# Tuning a minibinder against an archaeal HTH asnC-type protein

The binder covers an exposed strand edge and a neighbouring helix on the target, an HTH asnC-type domain-containing protein from Archaea. A strand of the 83-residue binder pairs with that edge, while its first helix lies across the hydrophobic side chains alongside.

Target sequence: MSELDETNKEILRLLCEDSRYQYTQIQKLLKKRGHSLTREAVEYRVKRMLENGTIQKFAMITDPEKLGYHLCAHITIQIADPDRCDEIGRWLASLPNTAYVHAAASLFDIGARIFFTDTRDLLSFLETLKKDSRIKSFTFDLIRKTYKVGPISPP

Starting binder: MKTKKEIAEEKFTEMLEALIDFALDNNKNLSAFIPPDIDPEDHMDVLEELAEAARRNDEEAVYRLADELQAEMGDGLRLRIRN

Predicted starting complex, target first:
Amino acid sequence: MSELDETNKEILRLLCEDSRYQYTQIQKLLKKRGHSLTREAVEYRVKRMLENGTIQKFAMITDPEKLGYHLCAHITIQIADPDRCDEIGRWLASLPNTAYVHAAASLFDIGARIFFTDTRDLLSFLETLKKDSRIKSFTFDLIRKTYKVGPISPP
Amino acid sequence: MKTKKEIAEEKFTEMLEALIDFALDNNKNLSAFIPPDIDPEDHMDVLEELAEAARRNDEEAVYRLADELQAEMGDGLRLRIRN
Repeated sequence: MSELDETNKEILRLLCEDSRYQYTQIQKLLKKRGHSLTREAVEYRVKRMLENGTIQKFAMITDPEKLGYHLCAHITIQIADPDRCDEIGRWLASLPNTAYVHAAASLFDIGARIFFTDTRDLLSFLETLKKDSRIKSFTFDLIRKTYKVGPISPP
Repeated sequence: MKTKKEIAEEKFTEMLEALIDFALDNNKNLSAFIPPDIDPEDHMDVLEELAEAARRNDEEAVYRLADELQAEMGDGLRLRIRN
């Protein structure tokens, strides 16, 4: 498959609903949506999308509260030396409690959504940022509620 | 012995702890910008009063003292707490 056709888009929409669907379930749902494929054809398409990186991996989405994360902050960082931005972004991405990290074209260089067990955990993290000579300044915003955590469906 | 600067930085951290706990306990919005050269040394009285207001859960005092701290520090701190 050279491009994402309408059948693959529909498979992805189904997998966004429930990635544990069996291939026969996907086949039946696709038929209801106007796509008639064998189970083997569905399996082949999913395998190809894994191989070519259209599907990067299957993972779970959890409730952070039930994992013991009782607060969440959006952290923005201004880097003192722009050549060091990737170092900081990769470090933040390596932390198990970082939900995502991005480089930004704005007043700050890096933004991250990070979860913490309690106030002292957040304060300890802020002290780490304060002591890092690569970091010029930073903000935090406490997040009161998160309405959605990926995935995203094809347009 | 701790310097006056070190004591002020500790008071600032204690104020942040109290304010974060207050915001979480009362479901308040809290945002802060931490500049590289934050200098709380001349504002320790307001920092202590704000921390105490937050610990005693006095919303009106917290809002008033947060505004006072912001006014005293100007561009040296941006701190916002609100509903």

Every structure and outcome here comes from computation, with no assay behind it. Each trial makes swaps in the best binder so far, the working design, and is compared with it.

## Trial 1: E17V and L30R

Binder helix residue E17 touches target T119 and L123 and forms a salt bridge with R120. L30, on the binder's strand, rests against target F140 and L142. The modelled interface deteriorates sharply, leaving no reliable pose. Losing the charge pair or pushing arginine into a hydrophobic patch could each explain it.

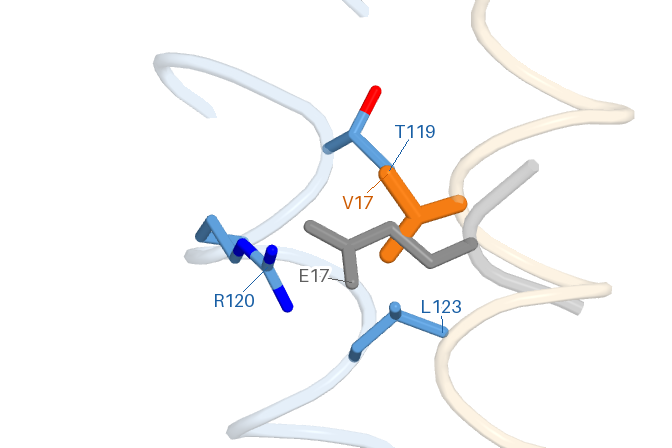
E17V beside target T119, R120 and L123, with the old side chain gray, the new one orange and target residues blue. The close-ups each come from a single predicted structure, whose polar contacts are dashed; the discussion ignores those that don't recur across predictions.

## Trial 2: L30Y

Besides touching target F140 and L142, L30 hydrogen-bonds to L142 backbone to backbone. The swap is predicted to be harmful. Tyrosine keeps these contacts, but binder S31 loses its hydrogen bond to target D141. The ring may fit less comfortably than leucine.

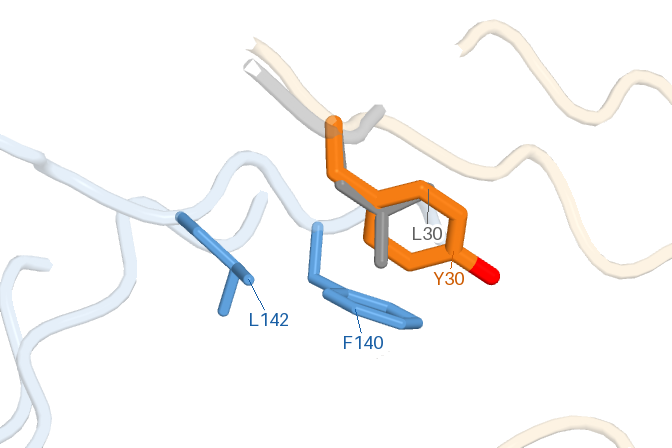
L30Y with target F140 and L142.

## Trial 3: D21N and N27Y

D21, on the binder's helix, hydrogen-bonds to target T119, while loop residue N27 grazes target R144. The pair is predicted to be harmless but brings no gain, so it is not kept. Asparagine preserves the bond, suggesting that the charge is dispensable, and tyrosine stays peripheral.

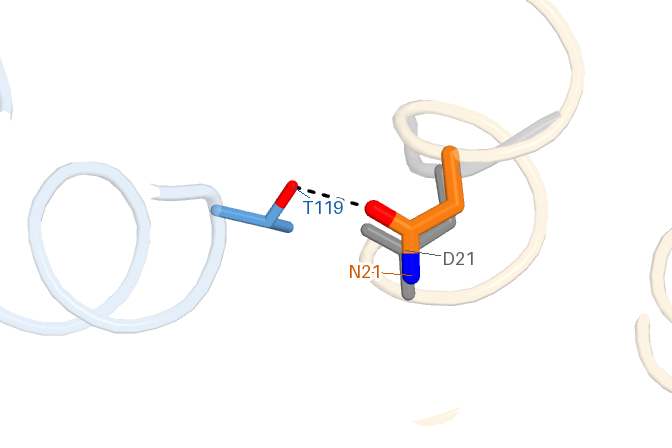
D21N with target T119.

## Trial 4: L30V and I34A

L30 lies against target F140 and L142, and I34, further along the strand, against F138. Together the swaps are predicted to be damaging. Backbone pairing survives, but V30 no longer reaches F140, and binder L24 loses target L142. Smaller side chains probably leave the interface underfilled.

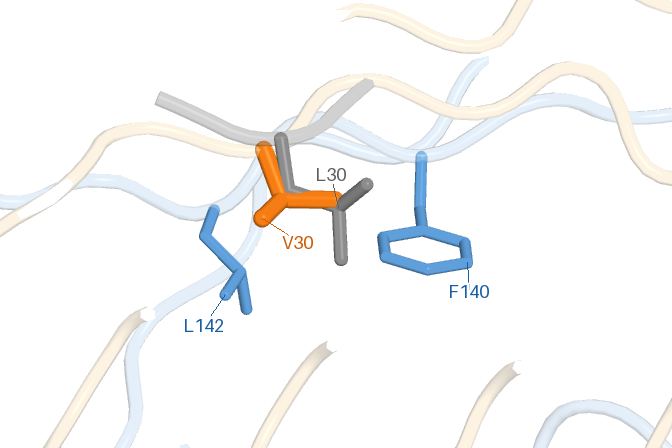
L30V with target F140 and L142.

## Trial 5: A32P and P35E

Mid-strand, A32 touches target F140 and pairs with its backbone; P35 only brushes target K136 and S137. The modelled interface deteriorates badly. P32 still bonds to F140 and adds a bond to T139, but binder L30 loses F140. Proline lacks a backbone NH and may distort the pairing, though its effect is not isolated.

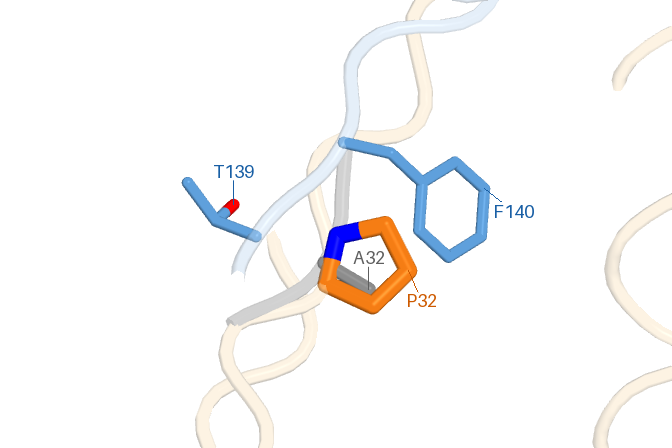
A32P with target T139 and F140.

## Trial 6: N27S and F33M

N27 skims target R144, and strand residue F33 lies over target S137 and T139. The modelled interface holds steady, and the working design stays. S27 remains marginal and methionine retains only T139, so the aromatic ring seems to add little.

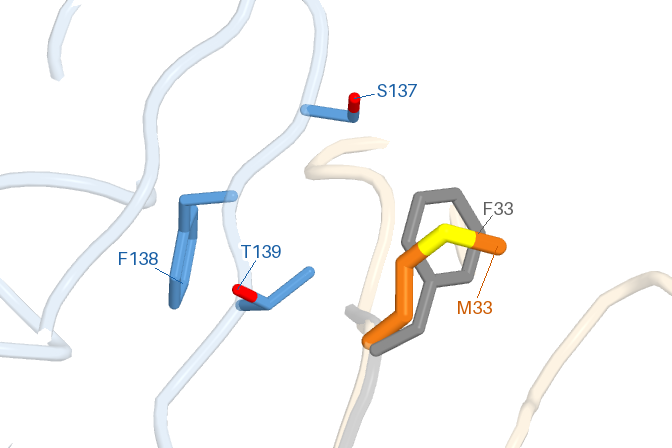
F33M with target S137, F138 and T139.

## Trial 7: D21Q and L24Y

On the binder's helix, D21 bonds to target T119, and L24 nestles against target L71 and L142. The prediction is that this pair is harmful. Glutamine keeps the bond, while tyrosine trades L142 for target H70. That shift is a plausible cause, but neither swap is tried alone.

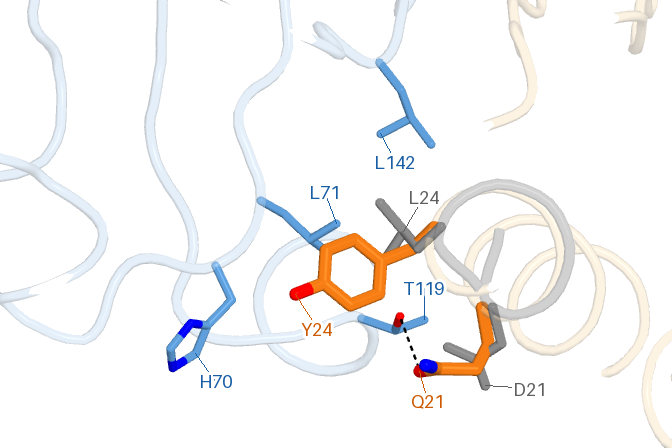
L24Y and D21Q with target H70, L71, T119 and L142.

## Trial 8: F33K

F33 covers target S137 and T139. Lysine is predicted to be tolerated, without an advantage that would keep it. Like methionine, it touches only T139. Strand side chains alternate direction, and this one probably faces away from the hydrophobic patch, leaving room for a charge.

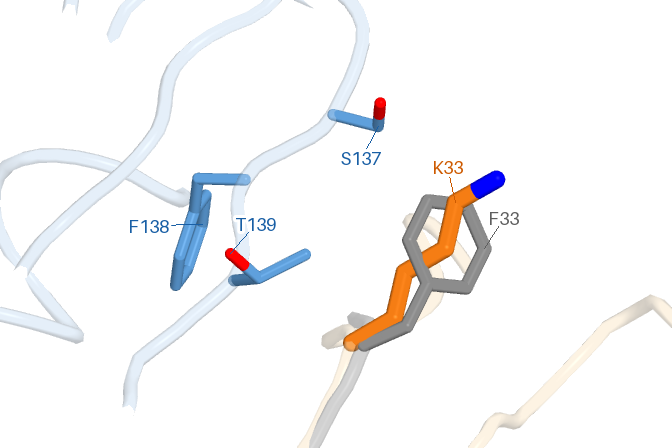
F33K with target S137, F138 and T139.

## Trial 9: L30V

L30, against target F140 and L142, now shrinks without a second swap. The modelled interface deteriorates. Valine touches both residues, but binder L24 again loses L142, and binder N29 loses its hydrogen bond to target R144. Leucine's length may support the surrounding contacts. L30V could thus account for trial 4, leaving I34A unresolved.

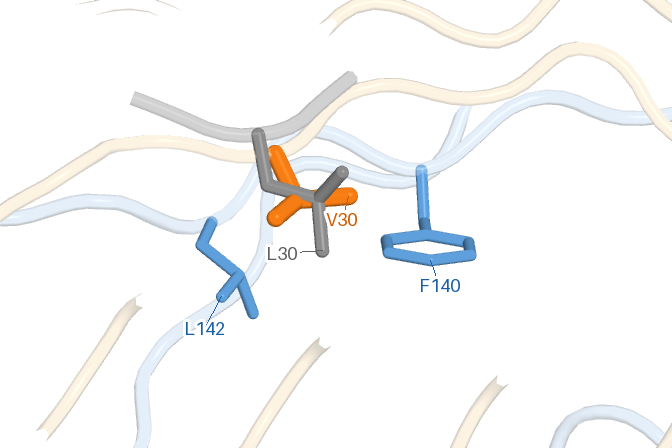
L30V with target F140 and L142.

## Trial 10: P35A and E48D

P35 sits lightly by target K136 and S137; E48, on the binder's second helix, has no lasting target contact. The swaps are predicted to be harmless and are set aside. A35 just brushes S137 and D48 stays clear, so there is probably little to gain or lose.

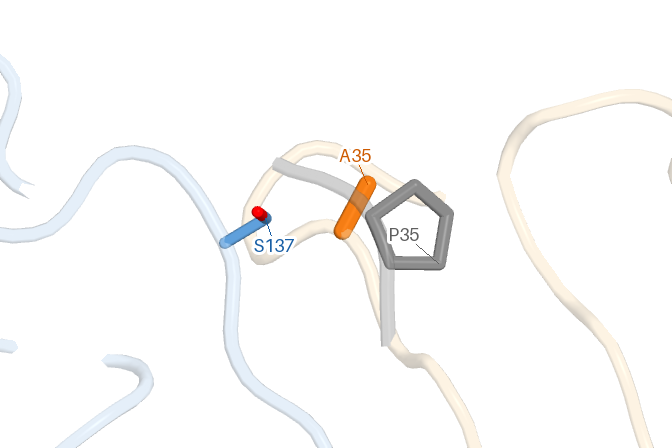
P35A with target S137.

## Trial 11: E17N and S31I

E17 touches target T119 and L123 and pairs with R120, while strand residue S31 hydrogen-bonds to target D141. The combination is predicted to be severely damaging, and no dependable pose emerges. Asparagine cannot form the salt bridge, nor isoleucine the side-chain hydrogen bond. Both trials that replace E17 collapse, but each includes another suspect.

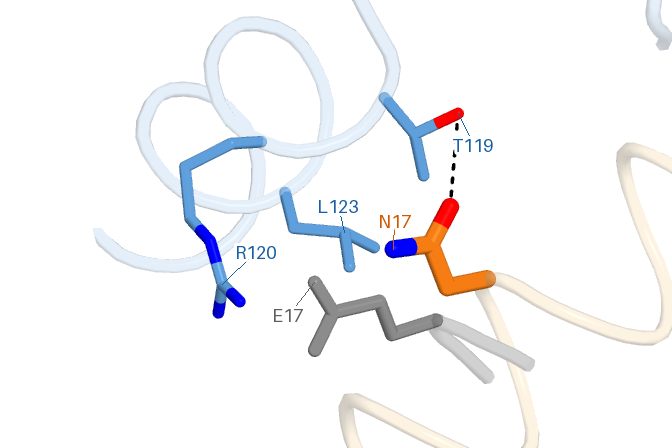
E17N with target T119, R120 and L123.

## Trial 12: S31K

S31 offers its hydroxyl to target D141. The modelled interface is essentially unchanged, so serine stays. Lysine lies against D141 and forms a salt bridge, apparently exchanging one polar interaction for another of similar worth.

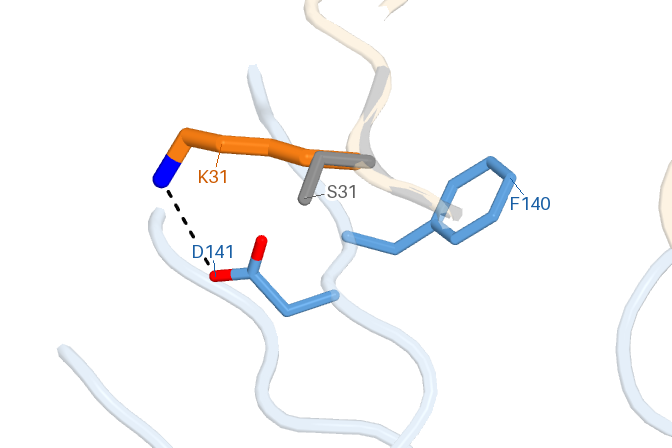
S31K with target F140 and D141.

## Trial 13: L30H

L30 fills the space beside target F140 and L142. Histidine here is predicted to be harmful. It retains both contacts and the backbone bond, so those do not explain the decline. With tyrosine and valine also faring worse, leucine's particular size and nonpolar shape seem to matter.

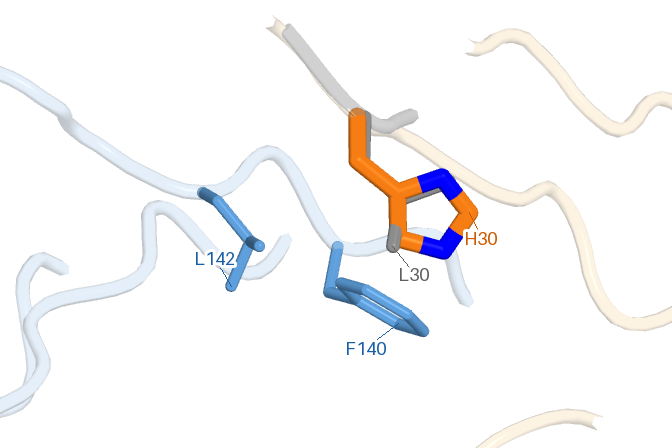
L30H with target F140 and L142.

## Trial 14: A32V and Q70S

A32 meets target F140 through both packing and backbone pairing; Q70, on the binder's third helix, makes no persistent target contact. The modelled interface improves, and both swaps enter the working design. V32 keeps alanine's contacts and S70 adds none, while binder L30 loses F140. Valine favors strands and may fill the space better, but the contacts show no clear gain and the credit cannot be divided.

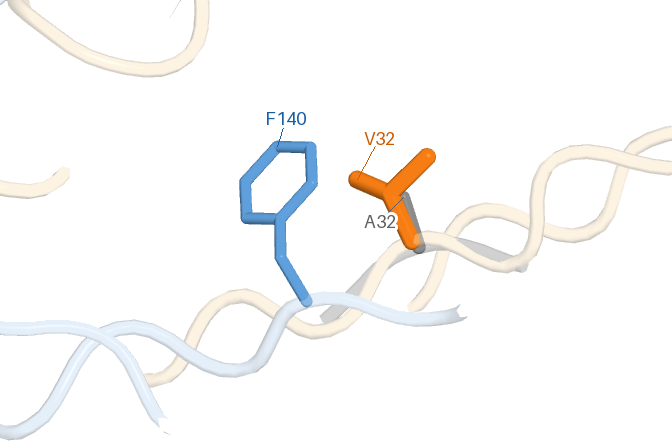
A32V with target F140.

## Trial 15: N27E

In the new working design, N27 makes a backbone hydrogen bond to target R144. The swap is predicted to be tolerated, with no benefit, and is not adopted. Glutamate only grazes R144 and forms no salt bridge, perhaps because this loop is too exposed to hold one.

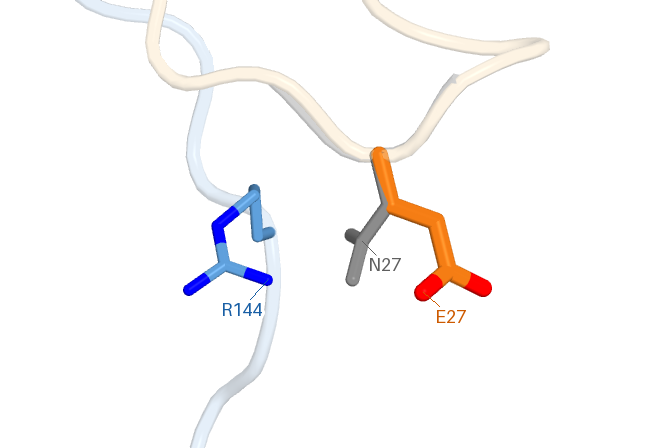
N27E with target R144.

## Trial 16: D21L and N29W

D21 touches and hydrogen-bonds to target T119, as N29, at the start of the binder's strand, does with target R144. With both replaced, the modelled interface deteriorates. Leucine and tryptophan make only glancing contact with those partners. The two lost bonds are a likely cause, in unknown shares.

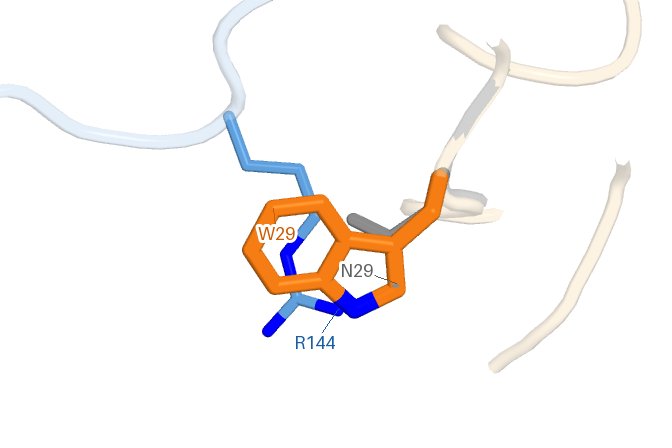
N29W with target R144.

## Trial 17: P36T

P36, in the loop just past the binder's strand, touches target K136. Threonine is predicted to be advantageous and joins the working design. It contacts target K130, I135, K136 and F138, hydrogen-bonding to the backbones of I135 and K136. Binder L30 and I34 also pick up target F140. Threonine supplies a hydroxyl and a backbone NH, both absent from proline, which probably let it extend the pairing.

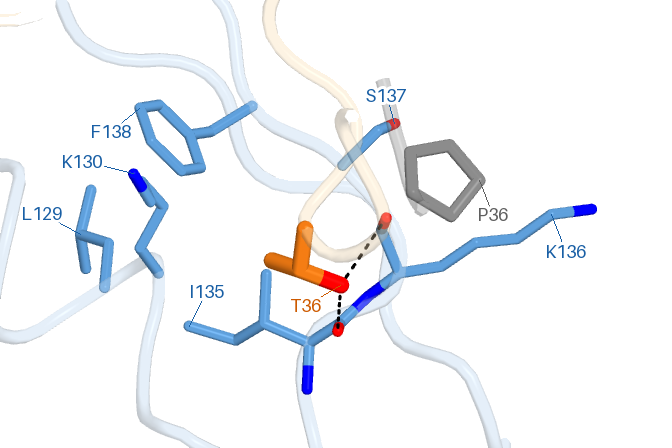
P36T with target L129, K130, I135, K136, S137 and F138.

## Trial 18: I20F and L30W

I20, on the binder's helix, sits against target T119 and F140, and L30 against F140 and L142. The prediction is strongly damaging, with no trustworthy pose, so neither swap is kept. Two large rings probably overcrowd the space around F140, though either might be enough.

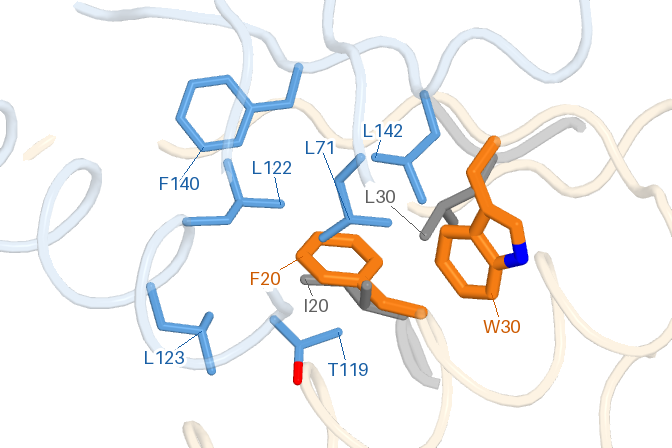
I20F and L30W with target L71, T119, L122, L123, F140 and L142.

## The resulting design

The best design carries A32V, Q70S and P36T. Its interface is confidently modelled and predicted to be far better than the starting one.

Final binder: MKTKKEIAEEKFTEMLEALIDFALDNNKNLSVFIPTDIDPEDHMDVLEELAEAARRNDEEAVYRLADELSAEMGDGLRLRIRN

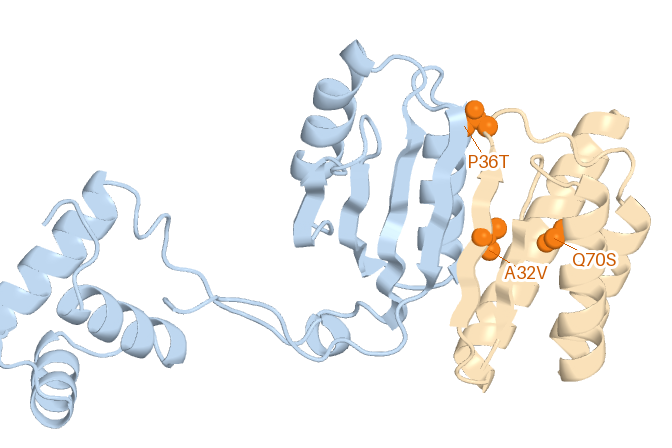
The whole final complex, with the target pale blue, the binder pale orange and side chains that differ from the start as orange spheres.

## What this target wants

The predictions favor a binder strand whose positions 30, 32 and 34 pair with target L142, F140 and F138 and carry aliphatic side chains. Leucine does best of those tried at 30, and valine at 32 succeeds alongside Q70S. Threonine at 36 gives the only gain traced to a single swap, bonding to the backbone of target I135 and K136.

On the binder's helix, L16, I20 and L24 complete the hydrophobic cover. The models support keeping E17 opposite target R120, and hydrogen-bonding side chains at 21 and 29 for target T119 and R144, although this evidence comes from paired swaps. Binder positions 27, 33 and 35 appear permissive, and 31 accepts serine or lysine opposite target D141.

The predictions argue against shrinking binder L30 or giving it a ring. More tentatively, they disfavor a positive charge there, aromatic bulk at 20 or 24, and proline at 32.